# Fitting a minibinder to a helical face of a B-like cyclin

A surface that mixes hydrophobic and charged groups poses a double problem: a binder must cover the nonpolar side chains while leaving nearby charges paired or in water. The target here, a B-like cyclin from Pentapetalae, offered aromatic and aliphatic residues bordered by lysines and arginines. All structures and binding outcomes below were computed, and none was measured.

Target sequence: MIYTTIDTFYLTDQQLTNSPSRKDGIDEATETTLRIYGCDLIQESGILLRLPQAVIATAQVLFHRFYCKKSFAQFNVKKVAASCVWLASKLEENPRKARQVLIIFHRMECKRENLPMEYLDFYSKV

Starting minibinder, 65 residues: QKERVEILIARMRELAKKTGNPEVAKLLESLADEVERESDDDEDRELFAIAFPIILAVLPPFPPQ

Modelled complex:
């Protein structure tokens, strides 16, 4: 199984090996971990925001496509994920307020305090 | 920091006028409206400030031909 139904659905092996993150020195394992982590944040926040699965899927697509063109070293995963959720809601005409999205991400951060330190280094604040 | 916010709003509205894609124009105007309405909350502004480069990266330069 070379692709999961969620975390790598929209990306080929070529896109992962040629990403801007790889050019910034972030290895493949770290980039894959960050992509899975970001998609988990989007999924969980979308459920908590009561967004339809179609909106959640759109946010995950925006997230993956963004990081095909931008580096994880330059753009914080949590902040990009939150902005993707907000944008996807607007794009699918099922909007949530920016404050609602941020509150949900804050609650999730409290729950995820046990994340490994290498992942926490990408958090600053939303 | 107000100067940065006003520059960001102006860029969003300018791009909305230049794009030929009505969905992108609508999104950019909505984003500019949100930034303007919430201009005194740093966290909301940061969310919007990141949303703009996401739009640019996912929906590259437009004018359509």
């Amino acid at each position: 199984m070379i692709y999961t139904t969620i975390d790598t659905f929209y990306l080929t092996d070529q896109q992962l090996t040629n990403s801007p993150s790889r050019k910034d020195g972030i290895d493949e394992a770290t980039e894959t971990t960050l992509r899975i982590y970001g998609c988990d944040l989007i999924q969980e926040s979308g459920i908590l925001l009561r967004l339809p699965q179609a909106v959640i899927a759109t946010a995950q697509v925006l997230f993956h496509r963004f990081y095909c063109k931008k580096s994880f070293a330059q753009f914080n995963v949590k902040k990009v994920a939150a902005s993707c959720v907000w944008l996807a809601s607007k794009l699918e005409e099922n909007p949530r307020k920016a404050r609602q999205v941020l509150i949900i991400f804050h609650r999730m951060e409290c729950k995820r305090e046990n994340l490994p330190m290498e992942y926490l280094d990408f958090y600053s604040k939303v | 920091q107000k100067e940065r916010v006003e520059i960001l709003i102006a860029r969003m509205r300018e791009l909305a006028k230049k794009t030929g894609n009505p969905e992108v124009a609508k999104l950019l105007e909505s984003l500019a409206d949100e930034v303007e309405r919430e201009s005194d909350d740093d966290e909301d502004r940061e969310l919007f400030a990141i949303a703009f480069p996401i739009i640019l990266a996912v929906l590259p330069p437009f004018p359509p031909q």

The binder met the target mainly through its second and third helices. Each round made replacements in the running best, which changed only when a variant was predicted to surpass it.

## Round 1: E43K, D44E, I55K and A57L

Binder Glu43 grazed target Leu102, Asp44 paired with Arg99, Ile55 rested on Leu87, and Ala57 contacted Lys69. The variant's predicted engagement with the target faded sharply. No reliable pose emerged, leaving the cause unresolved.

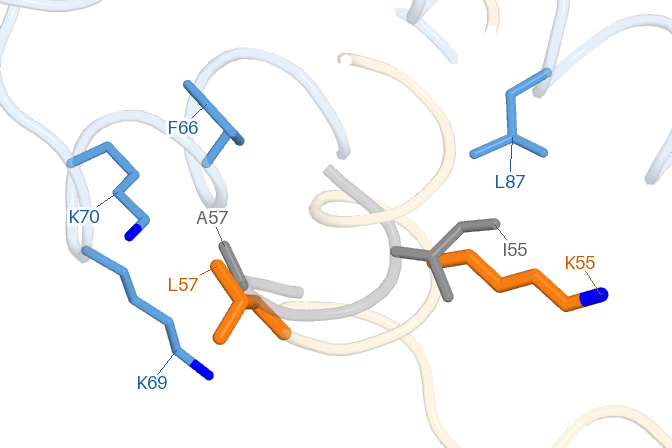
A57L and I55K near target Phe66, Lys69 and Leu87, with old side chains gray, new ones orange and target residues blue. The close-ups each come from a single predicted structure, whose polar contacts are dashed; the description keeps to bonds found in a majority of the models.

## Round 2: D41E, E43A and E46G

Binder Asp41 and Glu46 formed salt bridges with target Arg99 and Lys79, respectively, while Glu43 brushed Leu102. With these replacements, engagement was predicted to be severely impaired. The binder could not be placed confidently; losing the Lys79 pairing may have contributed.

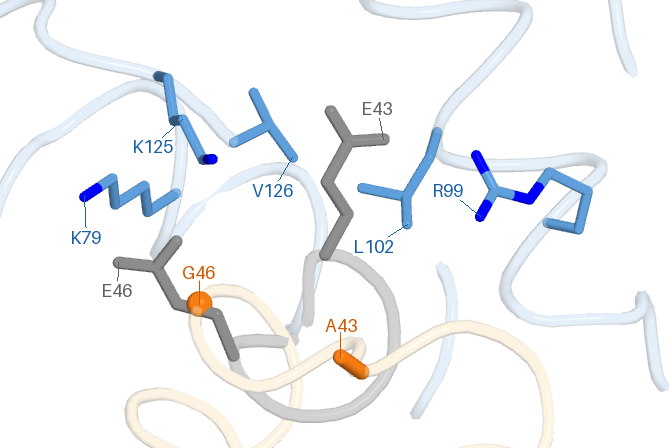
E43A and E46G, overlaid on the earlier pose, near target Lys79, Arg99 and Leu102.

## Round 3: L31V

Leu31, in the binder's second helix, lay against target Trp86. The running best was outperformed as a predicted binder, and L31V was carried forward.

Val31 touched both Trp86 and Lys90 of the target. Binder Glu34 gained a hydrogen bond to Trp86, Leu27 reached Lys90, and Glu23 reached Leu91. The shorter side chain probably let the helix settle closer.

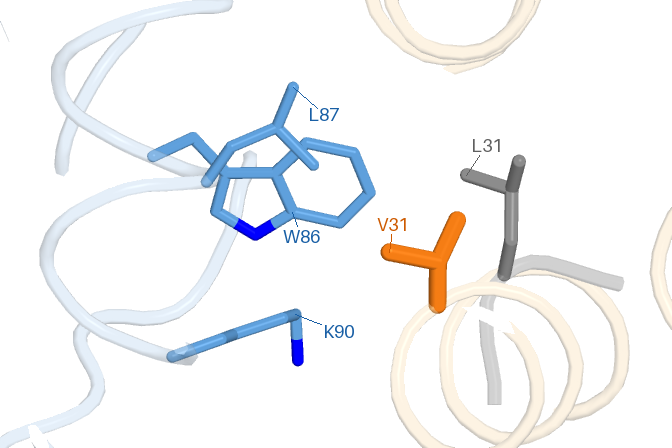
L31V beside target Trp86, Leu87 and Lys90.

## Round 4: A51G, I54V and P63A

Binder Ala51 contacted target Trp86 and Leu87, Ile54 covered Phe66, Ser83 and Leu87, and Pro63 had no lasting partner. The variant's computed engagement fell steeply.

Gly51 made only glancing contact, Val54 lost target Ser83, and binder Glu23 and Leu27 lost some packing. Trimming two neighbouring side chains may have loosened the fit.

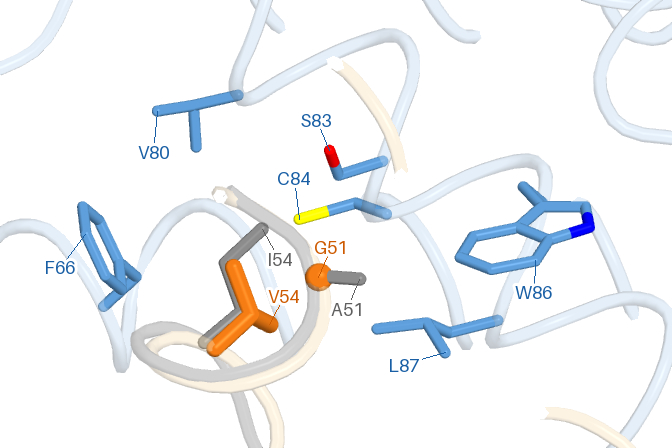
I54V and A51G facing target Phe66, Ser83, Trp86 and Leu87.

## Round 5: S30D

Binder Ser30 hydrogen-bonded to target Lys90. When the binder took on S30D, predicted engagement was roughly preserved, and serine stayed. Asp30 scarcely reached the lysine, and binder Lys26 lost its salt bridge to target Glu93. Opposite charges nearby did not guarantee a pair.

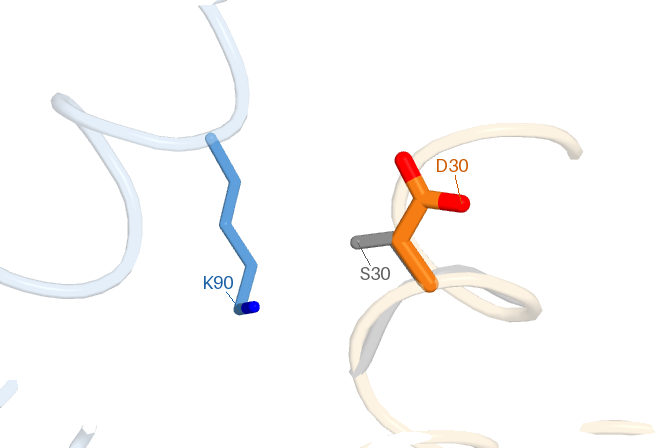
S30D beside target Lys90.

## Round 6: K17R, D41T, D44L and L47N

Binder Lys17 had no steady partner, Asp41 and Asp44 now only skimmed the target around Arg99, and Leu47 lay among Ala82, Ser83, Trp86, Ala98 and Leu102. The variant was predicted to outperform the running best, and all four replacements were kept.

Leu44 packed against target Ala98, Arg99 and Leu102, Asn47 added a hydrogen bond to Ser83, and binder Asp40 paired with Arg99. Arg17 and Thr41 gained nothing. The new packing and polar bonds plausibly outweighed the lost leucine contacts, although no replacement was tested alone.

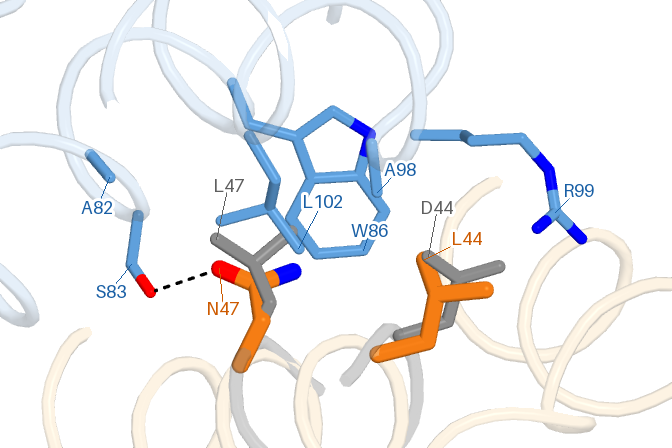
L47N and D44L among target Ser83, Ala98, Arg99 and Leu102.

## Round 7: K26L, S30T, E34A and A57G

Binder Lys26 paired with target Glu93, Ser30 bonded to Lys90, Glu34 linked Trp86, Lys90 and the Ala98 backbone, and Ala57 met Phe66 and Lys69. The variant's modelled engagement weakened greatly, with no dependable pose. Stripping polar partners from the second helix was a plausible cause.

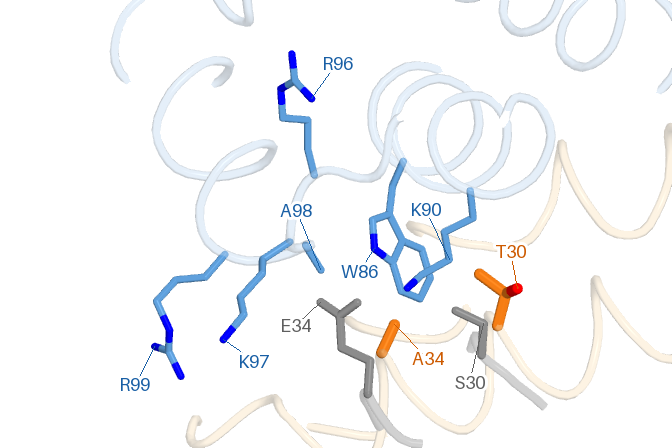
E34A and S30T, overlaid on the earlier pose, near target Trp86, Lys90 and Ala98.

## Round 8: L27D

Binder Leu27 leaned on target Lys90 and Leu91. With aspartate there, engagement was expected to be badly impaired. No convincing complex was found. The position probably needed nonpolar surface, since burying a carboxylate costs it favourable contacts with water.

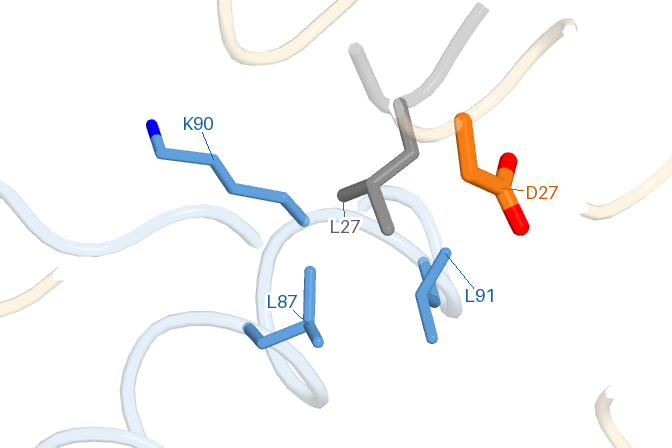
L27D near target Leu87, Lys90 and Leu91.

## Round 9: E38L, N47H and I50M

Binder loop residue Glu38 paired with target Lys97 and Arg99, Asn47 bonded to Ser83, and Ile50 covered Lys79 and Val80. The running best remained by far the better predicted binder.

Leu38 traded its salt bridges for contact with target Ala98, His47 kept only the backbone bond to Ser83, and Met50 shifted toward Phe75. Binder Lys26 and Asp40 also lost salt bridges. Added packing apparently could not repay the polar losses.

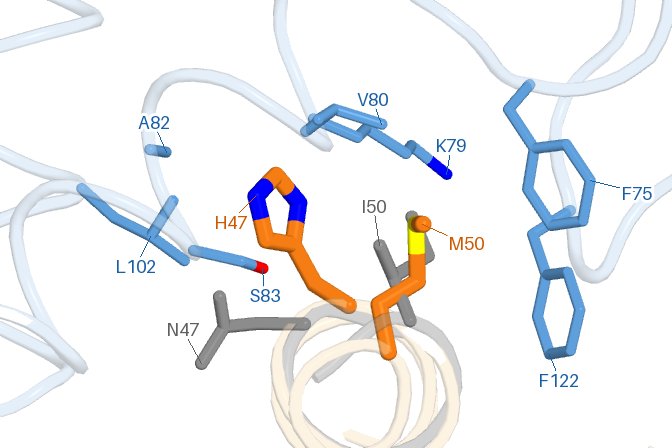
N47H and I50M near target Phe75, Lys79, Val80 and Ser83.

## Round 10: E38Y, E46K, A51Q and P53L

Binder Glu38 and Glu46 paired with basic target residues, Ala51 faced Trp86 and Leu87, and Pro53 grazed Phe66 and Phe75. The variant's predicted engagement dropped heavily, and its placement was uncertain. Repulsion from target Lys79 and crowding at binder position 51 were both possible.

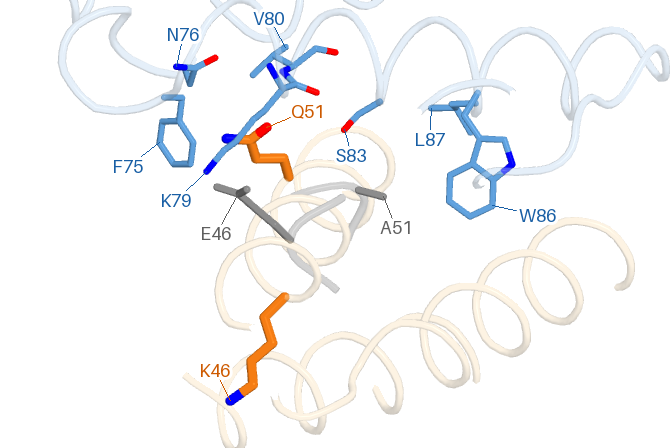
A51Q and E46K near target Lys79, Trp86 and Leu87.

## Round 11: E34K, A57G and V58Y

Binder Glu34 held target Trp86, Lys90 and Ala98, Ala57 met Phe66 and Lys69, and Val58 touched Leu62, Arg65 and Phe66. Taking on these replacements was predicted to impair engagement severely. No trustworthy pose resulted. Reversing the charge beside target Lys90 was a likely contributor.

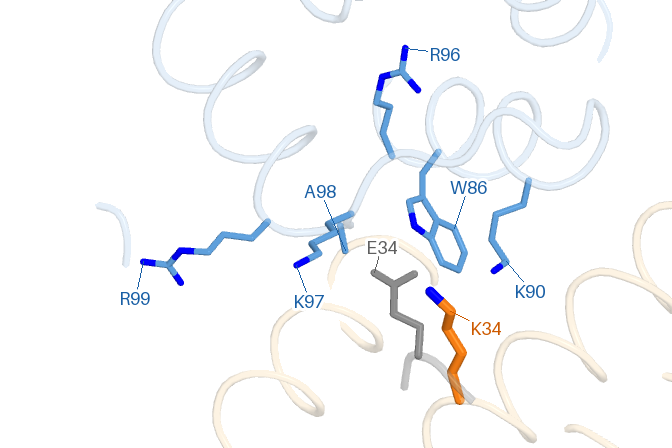
E34K near target Trp86, Lys90 and Ala98.

## Round 12: E38D, I50R and A51G

Binder Glu38 bridged target Lys97 and Arg99, Ile50 rested on Lys79 and Val80, and Ala51 met Trp86 and Leu87. The running best was computed to be much the better binder. The variant had no well-defined pose, perhaps because arginine brought positive charge to a packing site beside a lysine.

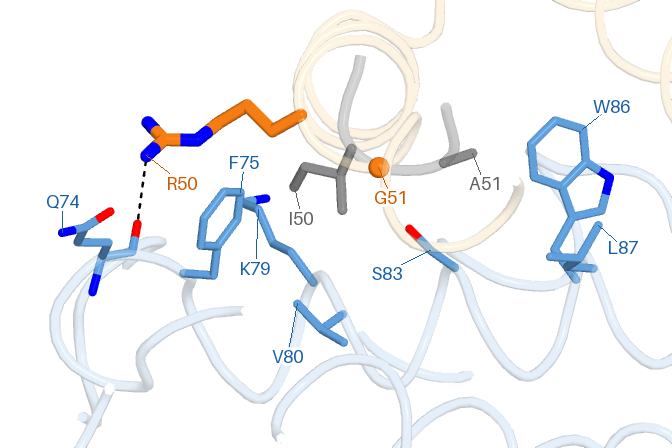
I50R and A51G near target Lys79, Val80, Trp86 and Leu87.

## Round 13: A51V

Ala51, in the binder's third helix, sat against target Trp86 and Leu87. The variant's predicted engagement faded markedly. Val51 kept both partners, but binder Glu46 and Ile54 lost packing with target Lys79 and Cys84, respectively. The branched side chain may have wedged the helix outward.

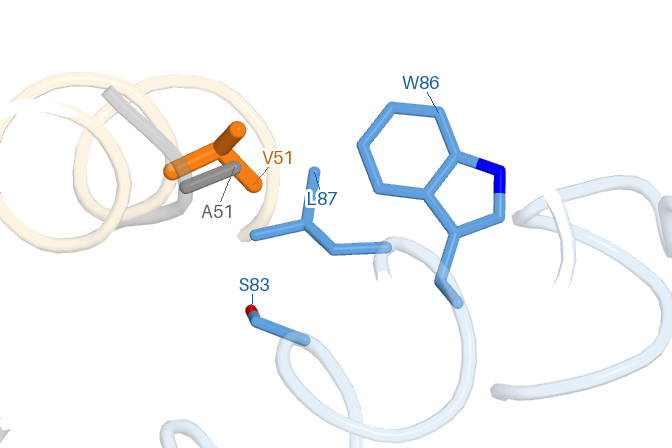
A51V against target Ser83, Trp86 and Leu87.

## Round 14: S30D

Binder Ser30 still bonded to target Lys90 when this replacement recurred in the newer design. Predicted engagement was again about preserved, so serine remained. Asp30 hardly met the lysine, the bridge from binder Lys26 to target Glu93 disappeared, and binder Val58 left target Leu62.

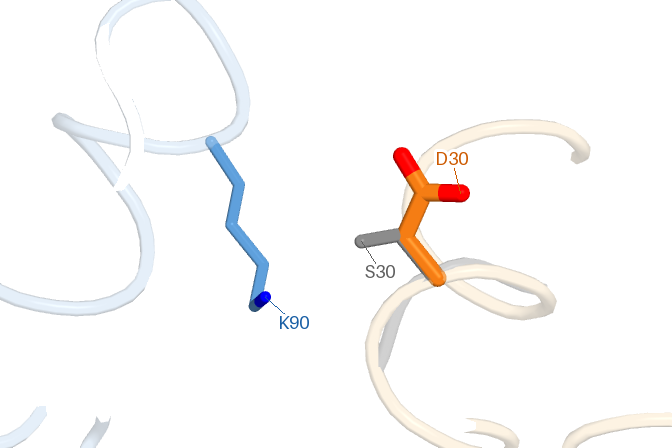
S30D next to target Lys90.

## Round 15: F48W

Binder Phe48 packed against target Trp86 and Ala98. The running best was predicted to bind far better than the variant. Trp48 retained only the Trp86 contact. The larger ring may have fitted poorly, though this small contact change hardly explained so large a decline.

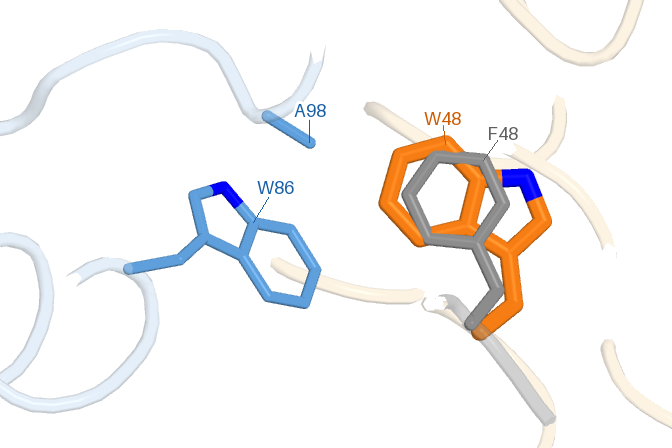
F48W beside target Trp86 and Ala98.

## Round 16: E38D, A51G and P53A

Binder Glu38 paired with target Lys97 and Arg99, Ala51 contacted Trp86 and Leu87, and Pro53 brushed Phe66 and Phe75. The variant's predicted engagement intensified, and it became the running best.

Asp38 kept only the bridge to target Arg99, Gly51 and Ala53 made slight contact, and binder Ile50 gained target Ser83. These contacts did not clearly explain the gain. Removing proline, which interrupts backbone hydrogen bonding, may have relaxed the third helix, but that replacement was not isolated.

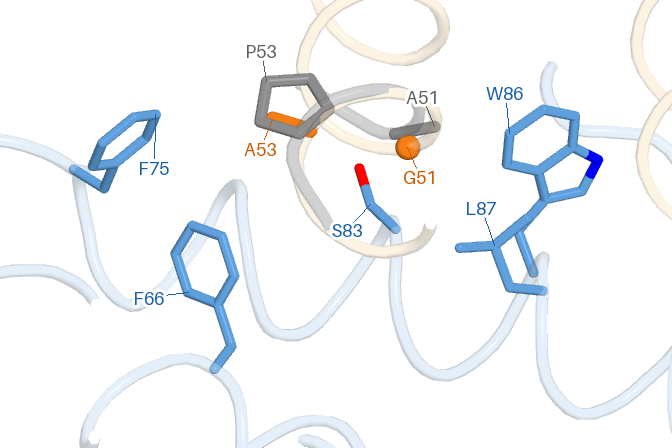
A51G and P53A near target Phe66, Phe75, Trp86 and Leu87.

## Round 17: K26S, S30H, E34Q and V58A

Binder Lys26 paired with target Glu93, Ser30 bonded to Lys90, Glu34 engaged Trp86, Lys90, Lys97 and Ala98, and Val58 covered Arg65 and Phe66. With these replacements, modelled engagement was greatly impaired.

Ser26 lost its partner, and Gln34 made only a hydrogen bond to target Lys90, although His30 and Ala58 stayed in contact. The thinner polar network was a probable cause.

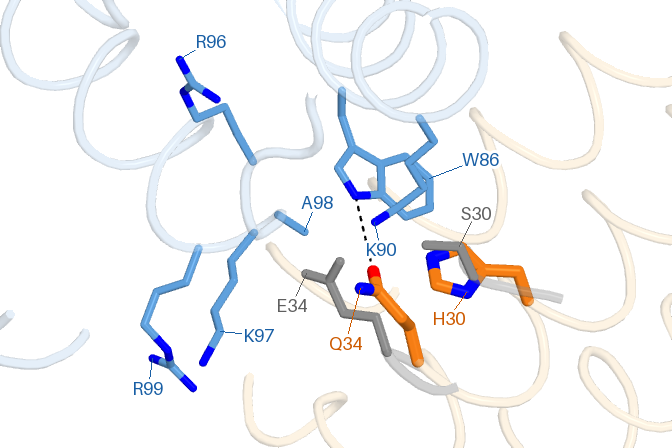
E34Q and S30H near target Trp86, Lys90, Lys97 and Ala98.

## Round 18: Q1G, D42P and E43A

Binder Gln1 and Asp42 had no persistent partners, while Glu43 lay on target Leu102. The running best was approximately matched as a predicted binder and was retained. Ala43 made only faint contact, suggesting that this packing contributed little.

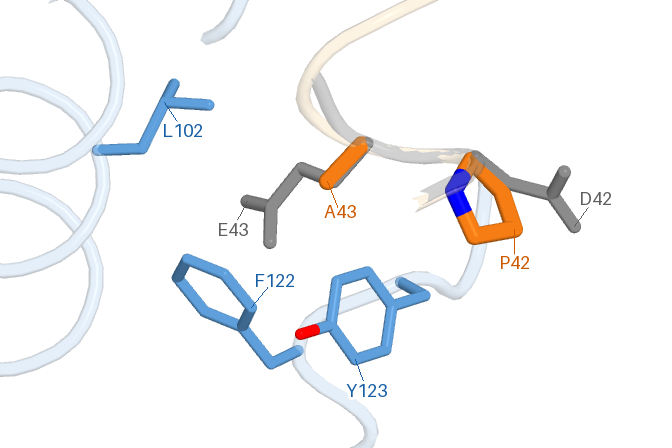
E43A and D42P near target Leu102, Phe122 and Tyr123.

## Round 19: E34M, L44M and I54V

Binder Glu34 bonded to target Trp86, Lys90 and Ala98, Leu44 covered Ala98, Arg99 and Leu102, and Ile54 met Phe66, Ser83 and Leu87. The variant's predicted engagement faded.

Met34 touched target Trp86 and Lys90 without polar bonds, Met44 kept the same partners, and Val54 exchanged Ser83 for Cys84. Binder Asp38 lost its salt bridge. Packing probably substituted poorly for the glutamate's bonds, though the other replacements may have contributed.

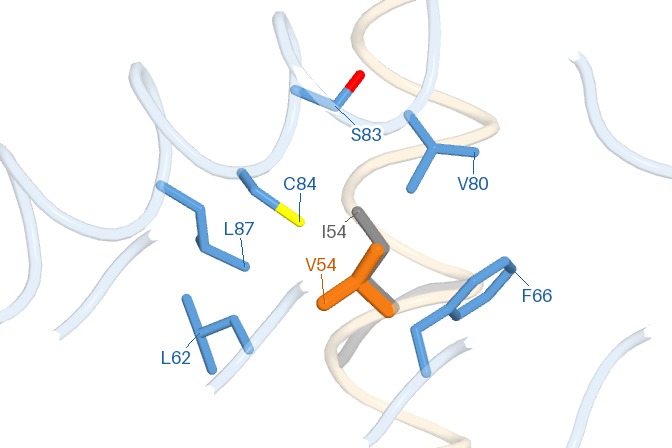
I54V among target Phe66, Ser83, Cys84 and Leu87.

## The resulting design

The best design came from round 16. It carried K17R, L31V, E38D, D41T, D44L, L47N, A51G and P53A, had a confidently modelled interface, and was predicted to bind far better than the start.

Final sequence: QKERVEILIARMRELARKTGNPEVAKLLESVADEVERDSDTDELRENFAIGFAIILAVLPPFPPQ

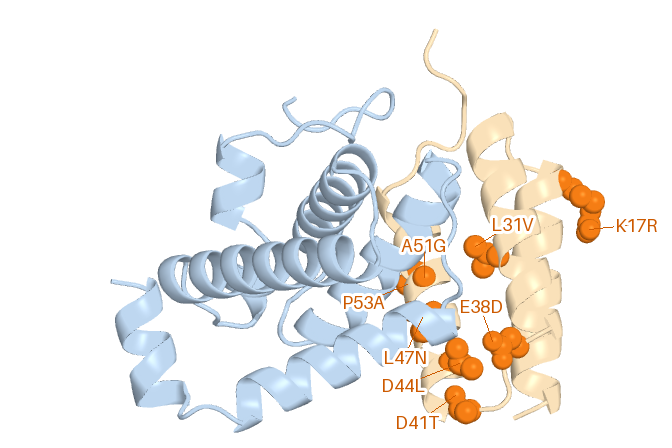
The whole final complex, with the target pale blue, the binder pale orange and side chains that differ from the start as orange spheres.

## What this target wants from a binder

The predictions favoured closely sized nonpolar side chains around target Trp86 and Leu87, supplied by binder Leu27, Val31, Phe48, Ile54 and Ile55. Binder Leu44, Ile50 and Val58 extended that cover toward target Leu102, Val80 and Phe66. Binder position 51 suited a small residue: alanine, or glycine when accompanied by Asp38 and Ala53.

Around this core, the favoured design answered target charges with well-placed polar groups. Binder Glu34 joined target Trp86, Lys90 and the Ala98 backbone, and every variant replacing it fared worse, though always alongside other replacements. Binder Asp38 and Asp40 paired with target Arg99, Glu46 with Lys79, and Lys26 with Glu93, while Asn47 hydrogen-bonded to Ser83.

The clearest choices to avoid, each tested alone in the binder, were aspartate at 27, tryptophan at 48 and valine at 51. Less directly, the predictions also disfavoured positive charge at binder positions 34, 46 and 50, all of which faced target lysines.